The target was an FeS cluster biogenesis domain-containing protein from Desulfovibrionales: MISLTEEARKELEAYFEGKEKTPIRVYLAPGGCSGPRLALALDEPGEDDETSEDNGLTLCINKELAEKVGAVTVGMTHMGFVVESEIPLPSGGNGGGCSSCCGGCGSSGGCH

The starting binder was an antibody Fv: VH: QVQLVQSGAEVKKPGASVKVSCKASGYTFTSSYMNWVRQAPRQGLEWMGMIKPYKGTTRYAQKFKDRVTMTRDTSTSTVYMELSSLRSEDTAVYYCARLPFFGSGIGFDYWGQGTLVTVSS VL: DIVMTQTPLSLSVTPGQPASISCRSSESLLYSDGVSDLYWYLHKPGQPPQLLIYLASTRYSGVPDRFSGSGSGTDFTLKISRVEAEDVGVYYCMQGKGRTATFGGGTKVEIK

Modelled complex:
């Protein structure tokens, strides 16, 4: 299940004002040494997606991903949208940084 | 292909105003926030504020909130930053910088070429 | 505002040798997903600033793999494994978590 904070809902409504509402996908993006993160994209749901409706806006997430992360909340910050999950993703919340996070770190999360 | 092209250099007297433009191309103008960052001579980078082109709403750094106005024209894909009551310390290069709306966490990925504003008596 | 402190103020590096730049924030930059809202920019003479690293450790598209970012929370490091002539410029960290973006004071990197 995907939910929006009031701030995120208002921002999306403003974005789509006077436009055709396009579905929004929650997906898993690579995050380098810090691990993967949830992100948003404009994308249409497919057969392998779970959908949610919020005030005429369709949100979708891959069913396998939804099982791994649980409930998802889309919020709004000064740097754009933030996507949080009920079940935390693996993170690099260490204070020393990733010692294997070197020149090989990329969007695919190839850093060790 | 993303390009941010800024207006040319300006020379101003103290007390005047300056309006710098930033024309965007190569992407959907309303799908990104636009930020303004300046650098005074021999100084670091300083964030001034941002505008949401799809709404026209703004957020300003406290230092500038009483003197800065950011506007946009969606028909020309152009953002404007106007700084009033100019002082000599406002002499700086002013940059516009794009922050993608849906590019969660990427930061300022494309920058304009910069506009030198010189404030002298 | 979140204060960003960079050290050193300048580096003079022999070509081919490593460089390391430190950035410290006055508050934790951790998001709820364990990702830190920290960015690294390079400002070369005569050019606009360019993005190198986002979310503390993720290399931006086209950035050479000799650049790597690490750290979490309040302490962050940018490393250049082998400094080249094209790496000359001023390096800035930036935080994106607060109500305003703030930059560190910059670290000038020169070739000796």
């Amino acid at each position: 299940m995907i939910s929006l904070t009031e701030e995120a809902r208002k921002e999306l409504e403003a974005y789509f004002e006077g436009k055709e509402k396009t579905p929004i996908r929650v997906y898993l993006a690579p995050g380098g040494c810090s691990g993967p993160r949830l992100a948003l994209a404009l994308d249409e749901p497919g057969e392998d997606d779970e959908t949610s409706e919020d005030n005429g806006l369709t949100l979708c997430i891959n069913k396998e991903l939804a099982e791994k992360v649980g409930a998802v909340t889309v919020g709004m910050t000064h740097m754009g949208f933030v996507v949080e999950s009920e079940i935390p993703l693996p993170s690099g919340g260490n204070g020393g940084g990733c010692s294997s996070c070197c020149g090989g770190c990329g969007s695919s999360g190839g850093c060790h | 292909q993303v390009q941010l092209v800024q207006s040319g250099a300006e020379v101003k007297k103290p007390g005047a105003s300056v309006k710098v433009s930033c024309k965007a191309s190569g992407y959907t103008f309303t799908s990104s926030y636009m930020n303004w960052v300046r650098q005074a001579p021999r100084q670091g980078l300083e964030w001034m504020g941002m505008i949401k082109p799809y709404k026209g709403t703004t957020r300003y750094a406290q230092k500038f909130k009483d003197r800065v106005t950011m506007t946009r024209d969606t028909s020309t894909s152009t953002v404007y930053m106007e700084l009033s009551s100019l002082r000599s310390e406002d002499t700086a290069v002013y940059y516009c910088a794009r922050l993608p709306f849906f590019g969660s966490g990427i930061g300022f990925d494309y920058w304009g070429q910069g506009t030198l504003v010189t404030v002298s008596s | 505002d979140i204060v960003m402190t960079q050290t050193p103020l300048s580096l003079s590096v022999t070509p081919g040798q490593p460089a390391s730049i430190s950035c410290r924030s006055s508050e934790s930059l951790l998001y709820s997903d364990g990702v830190s809202d920290l960015y690294w920019y390079l400002h070369k003479p005569g050019q606009p600033p360019q993005l190198l690293i986002y979310l503390a450790s993720t290399r931006y598209s086209g950035v050479p793999d000799r650049f790597s970012g690490s750290g979490s929370g309040t302490d962050f490091t940018l490393k250049i494994s082998r400094v080249e002539a094209e790496d000359v410029g001023v390096y800035y960290c930036m935080q994106g978590k607060g109500r305003t973006a703030t930059f560190g004071g910059g670290t000038k990197v020169e070739i000796k």

The site combined a helix bearing Glu11, Leu12 and Tyr15, strands bearing Arg37, Ala39, Leu40 and Phe81, and loops including His78 and Met79. Binder residues are marked HC (heavy chain) or LC (light chain) and numbered sequentially along each chain; unmarked residues are the target's. All structures, and all verdicts on whether binding rose, fell or held, were computed rather than measured. The starting Fv, the first lead, could not be placed reliably on the target.

In trial 1, the LC Y54T, T58Y and G96Q variant was predicted to bind less tightly than the current lead. It removed a framework ring, added one in CDR-L2 and gave a CDR-L3 glycine a side chain. Without a dependable pose, no contact explained the loss.

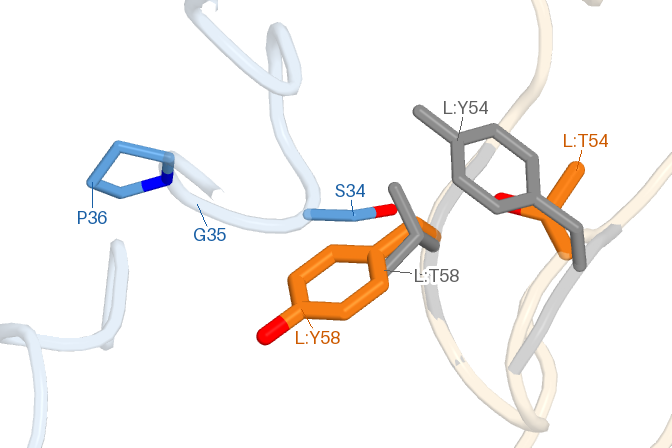
LC T58Y and Y54T near Ser34, Gly35 and Pro36, with the old binder laid onto the new pose (old side chains gray, new ones orange, target residues blue). These views use one predicted model apiece and draw its polar contacts as dashes; the discussion ignores those that don't recur across predictions.

In trial 2, the computed effect of HC K55R was to reduce binding. This CDR-H2 mutation kept the positive charge, which suggested that side-chain shape also mattered, although the pose remained uncertain.

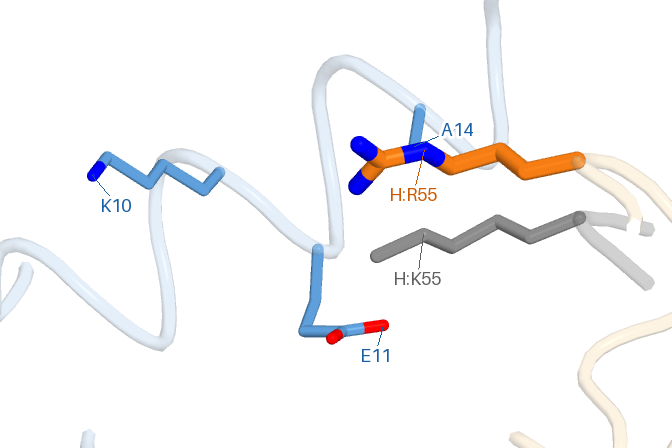
HC K55R with Lys10, Glu11 and Ala14.

Carrying HC Y54R, F101L and F102R in trial 3, the Fv was modelled as a weaker binder. Aromatic rings in CDR-H2 and CDR-H3 gave way to arginines and a leucine. Lost nonpolar surface was a possible cause, but no reliable interface supported it.

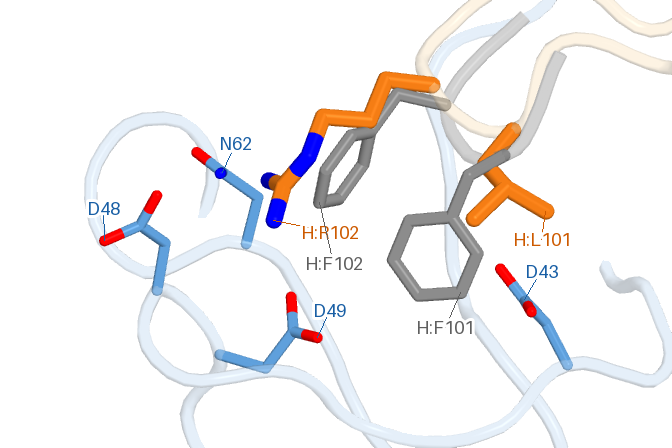
HC F102R and F101L near Asp43, Asp48, Asp49 and Asn62, with the old binder superposed on the new pose.

With HC Y54H, LC Y31F and LC G96V in trial 4, the Fv was expected to bind less strongly. Tyrosine hydroxyls disappeared from CDR-H2 and CDR-L1, and a branched residue entered CDR-L3. Their contacts were unresolved.

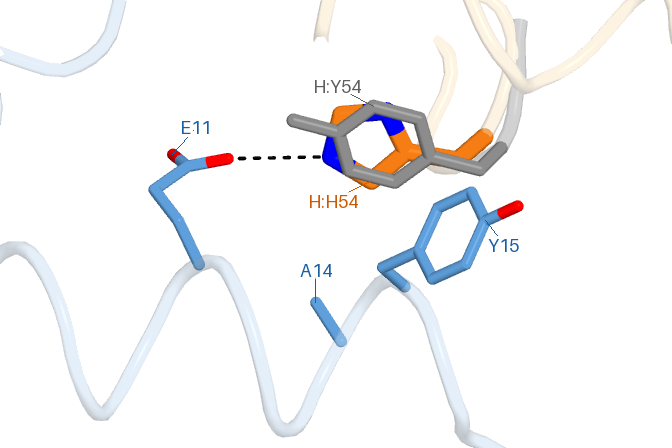
HC Y54H with Glu11, Ala14 and Tyr15.

In trial 5, LC G96V alone made predicted binding worse. Glycine fits tight spaces and backbone conformations that valine cannot, and either property may have mattered in CDR-L3.

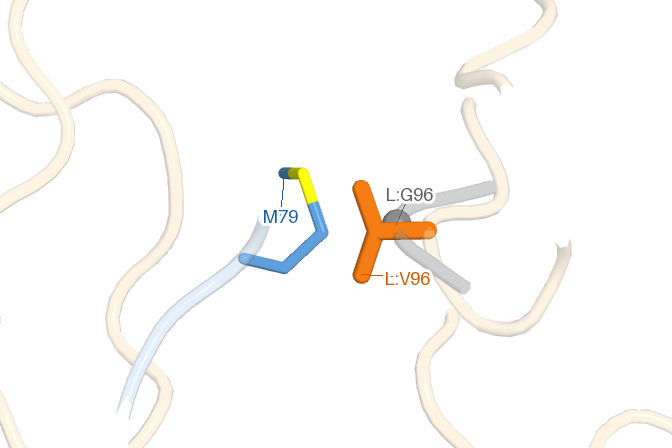
LC G96V with Met79.

The HC K55F, LC V35S and LC R99L variant of trial 6 was predicted to bind less tightly. It traded positive charges in CDR-H2 and CDR-L3 for hydrophobic groups and made CDR-L1 more polar. The pose was again too uncertain to interpret.

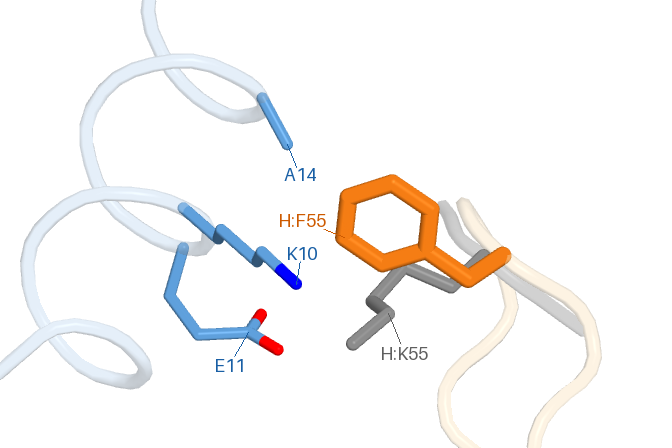
HC K55F near Lys10, Glu11 and Ala14, with the old binder superposed on the new pose.

In trial 7, the computed effect of HC T30Y, LC R59Y and LC R99Q was reduced binding. Tyrosines entered CDR-H1 and CDR-L2 while the light chain lost positive charge, but no trustworthy contacts showed which change was costly.

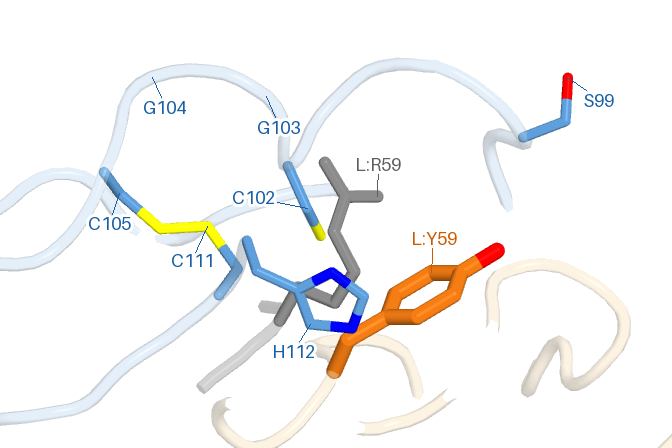
LC R59Y with Ser99, Cys102, Cys105, Cys111 and His112.

Carrying LC G96S in trial 8, the Fv was modelled as a weaker binder, still without a settled pose. Even a small polar side chain was unfavorable. Together with the valine and glutamine variants, this suggested a need for glycine's compactness or flexibility.

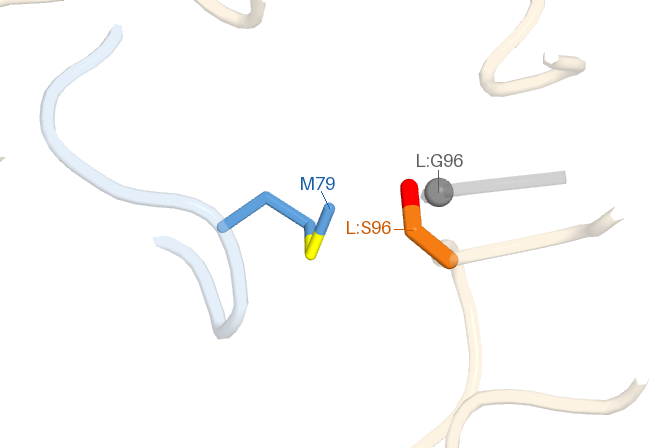
LC G96S with Met79.

With HC S104V, LC Y31I and LC Y54Q in trial 9, the Fv was expected to bind more strongly, and it became the current lead. A credible pose now emerged. HC Val104 in CDR-H3 rested against Ala39 and Val83, LC Ile31 in CDR-L1 lay against Val82, and the framework residue LC Gln54 grazed Arg37. Valine plausibly suited its nonpolar strand partners better than serine, but the trial did not separate the three mutations.

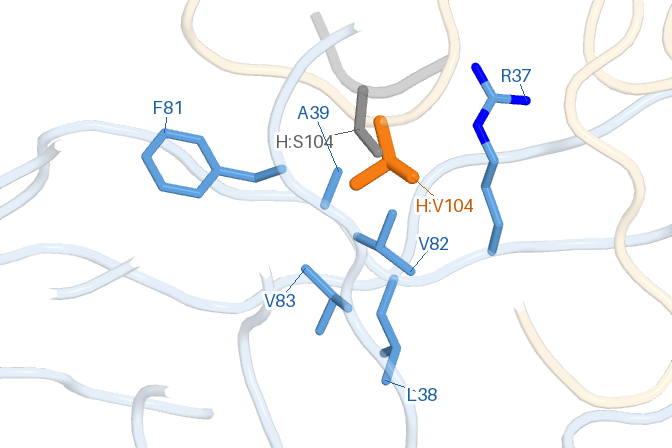
HC S104V with Arg37, Ala39, Phe81 and Val83.

In trial 10, LC L55E probably made predicted binding worse, and it was not retained. LC Leu55 in CDR-L2 had packed against Arg37, whereas the glutamate formed a salt bridge with it. The pose shifted, bringing HC Val104 and LC Val35 against Arg37 and letting LC Ser57 hydrogen-bond to Ser34. These gains did not explain the result; perhaps the ion pair failed to repay the cost of desolvating a carboxylate.

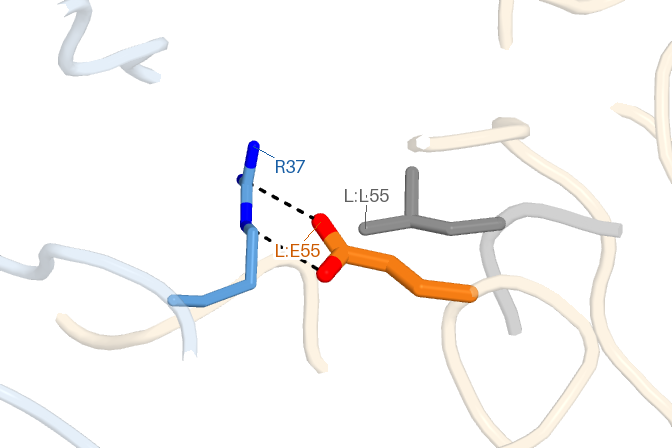
LC L55E with Arg37.

In trial 11, the computed effect of HC K52Y, Y54K and F101R was a large reduction in binding. In CDR-H2 of the current lead, HC Lys52 lay against Glu11 and formed a salt bridge with it, while HC Tyr54 hydrogen-bonded to Glu11 and covered Ala14 and Tyr15. In CDR-H3, HC Phe101 sat against Glu11, Leu12, Tyr15 and Phe81. The variant had no reliable pose, probably because charge pairing and aromatic packing along the helix were disrupted together.

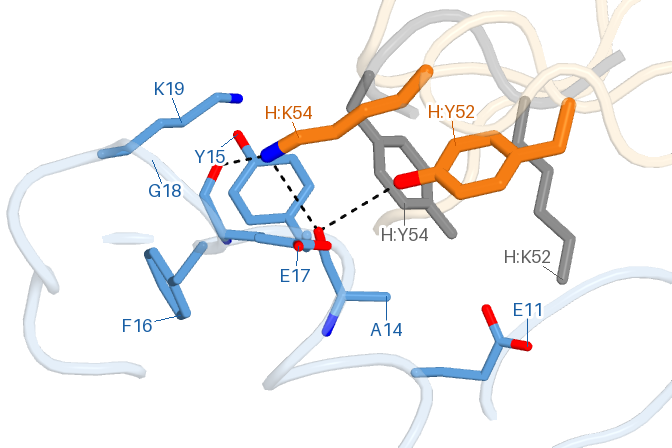
HC Y54K and K52Y with Glu11, Ala14, Tyr15, Glu17 and Lys19.

Carrying LC R99E in trial 12, the Fv was modelled as a stronger binder and became the current lead. Arginine and glutamate both leaned on His78 from this CDR-L3 position, so the contacts alone did not explain the gain. A negative charge may have been the better neighbor for a histidine, which can be protonated. The earlier leucine and glutamine had come with other mutations and did not test this idea.

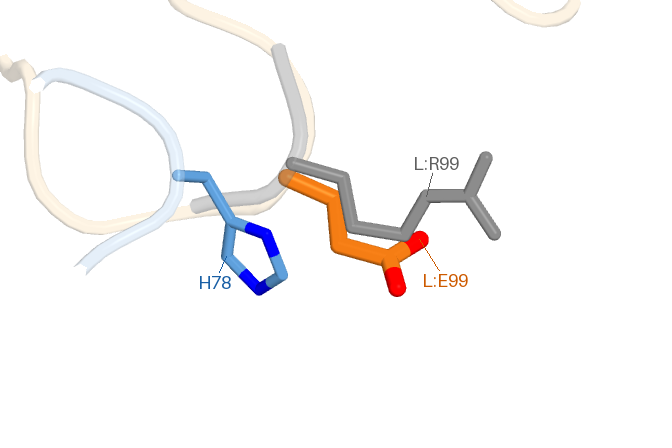
LC R99E with His78.

With LC I31Y, Q54Y and A101P in trial 13, the Fv was expected to bind far more strongly, and all three were carried forward. The first two restored starting tyrosines. LC Tyr31 packed against Thr77, whereas isoleucine had only brushed Val82 and Glu84; LC position 54 made no lasting contact before or after. In CDR-L3, LC Pro101 touched Met79 more lightly than alanine had.

The pose also moved. HC Tyr33 met Met76, HC Phe102 met Phe81, and HC Phe101 formed a main-chain hydrogen bond with Phe81. Meanwhile, HC Phe101 left Glu11 and Leu12, and HC Val104 left Phe81. The light-chain mutations may thus have helped by reseating the heavy chain, though none could be credited alone.

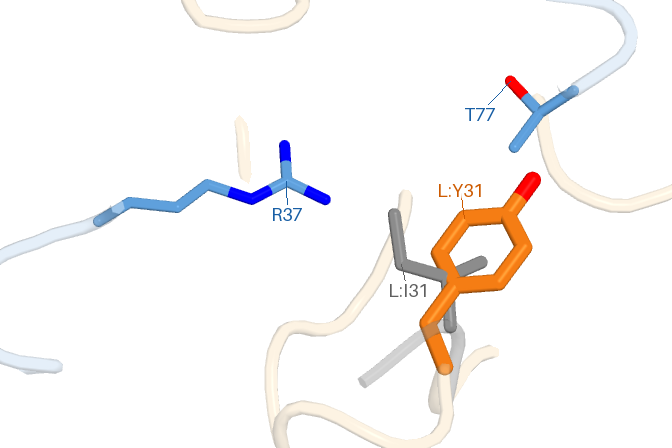
LC I31Y with Arg37 and Thr77.

The HC F101V, HC G103K and LC G98L variant of trial 14 was predicted to bind far less tightly than the current lead. In CDR-H3, HC Val101 still touched Phe81 but lacked the phenylalanine's Tyr15 contact and main-chain bond. HC Gly103 had hydrogen-bonded to the backbone of Leu40, whereas lysine found no stable partner. LC position 98 in CDR-L3 skimmed His78 either way.

As the pose shifted, HC Tyr33 gained a hydrogen bond to Glu11 and HC Val104 reached Phe81. However, HC Val104 lost its backbone bond to Arg37, LC Leu55 left Arg37, and LC Thr58 lost its bond to Gly32. The close backbone fit of CDR-H3 appeared hard to replace.

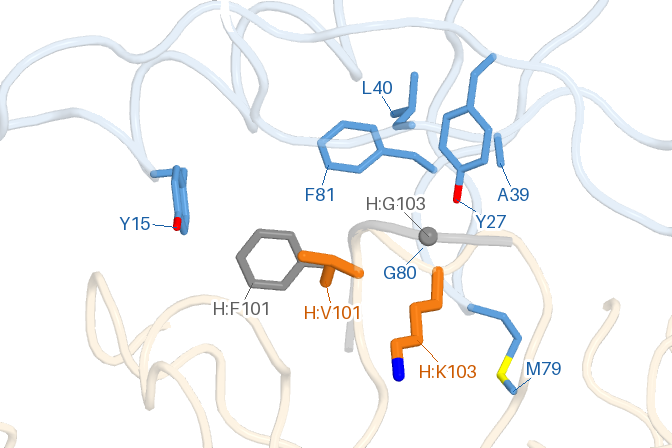
HC F101V and G103K with Tyr15, Tyr27, Leu40 and Phe81.

In trial 15, the computed effect of HC F108H, LC G98Y and LC E99K was to reduce binding. HC position 108 in CDR-H3 lost its faint contact with Met79, and HC Val104 came away from Ala39. LC position 98 still grazed His78, and LC Lys99 lay against it as glutamate had. The result was consistent with positive charge being unfavorable there, without isolating that effect.

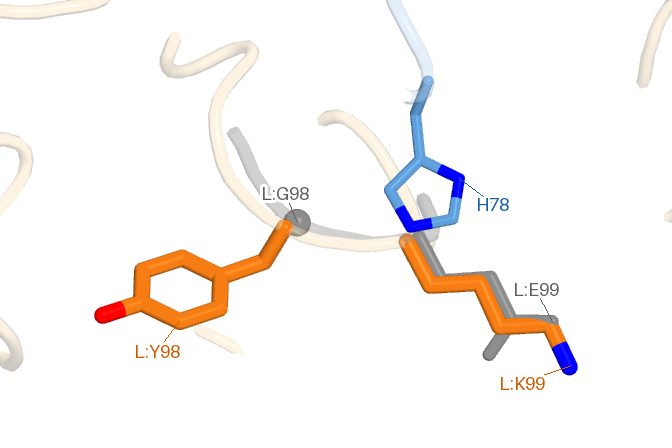
LC E99K and G98Y with His78.

Carrying HC L99P in trial 16, the Fv was modelled as a far weaker binder. HC Leu99 had packed against Met79, and the variant could no longer be placed with confidence. Proline may have both removed that hydrophobic contact and distorted the start of CDR-H3.

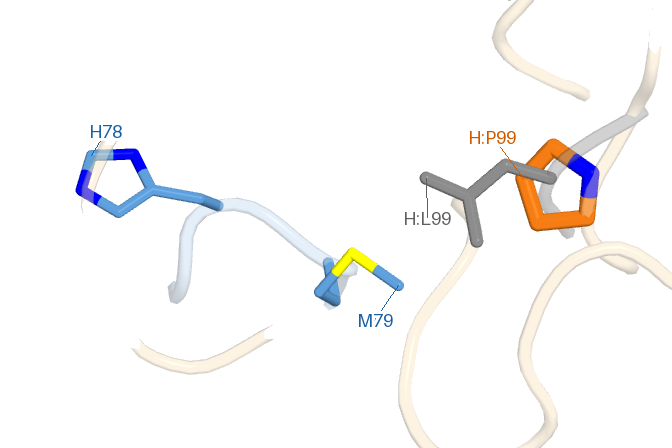
HC L99P near His78 and Met79, with the variant laid onto the earlier design's pose.

The best design overall was that of trial 13: VH: QVQLVQSGAEVKKPGASVKVSCKASGYTFTSSYMNWVRQAPRQGLEWMGMIKPYKGTTRYAQKFKDRVTMTRDTSTSTVYMELSSLRSEDTAVYYCARLPFFGVGIGFDYWGQGTLVTVSS VL: DIVMTQTPLSLSVTPGQPASISCRSSESLLYSDGVSDLYWYLHKPGQPPQLLIYLASTRYSGVPDRFSGSGSGTDFTLKISRVEAEDVGVYYCMQGKGETPTFGGGTKVEIK

It differed from the start by HC S104V, LC R99E and LC A101P, and was predicted to bind far better, through a confidently modelled interface.

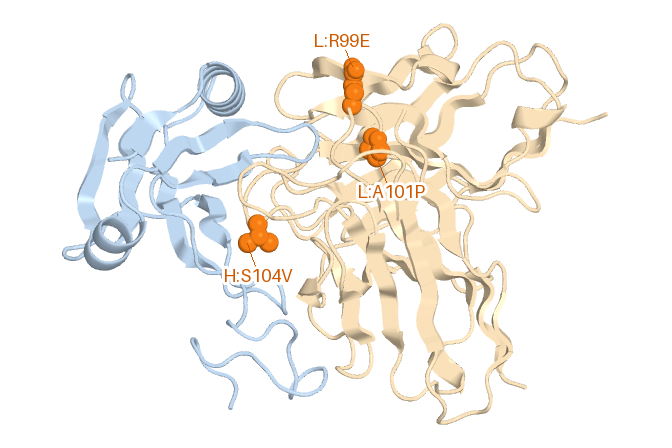
The final complex, with the target pale blue, the binder pale orange and side chains that differ from the start as orange spheres.

The predictions favored a hydrophobic CDR-H3 lying close to the target's strands. This meant aliphatic HC Leu99 and HC Val104 on Met79 and Ala39, aromatic HC Phe101 and HC Phe102 around Tyr15 and Phe81, and compact HC Gly103 paired with the backbone of Leu40. At the helix, they favored a cation at HC 52 and a hydrogen-bonding ring at HC 54 for Glu11, with HC Lys55 bridging to nearby Glu17.

In the light chain, the favored arrangement placed LC Tyr31 on Thr77, acidic LC Glu99 on His78 and LC Pro101 near Met79, while nonpolar LC Val35 and LC Leu55 flanked Arg37 and LC Asp33 paired with its charge. The predictions argued against a side chain at LC 96, positive charge at LC 99, proline at HC 99, combinations that stripped the heavy chain's aromatic contacts or crowded HC Gly103, and probably glutamate at LC 55.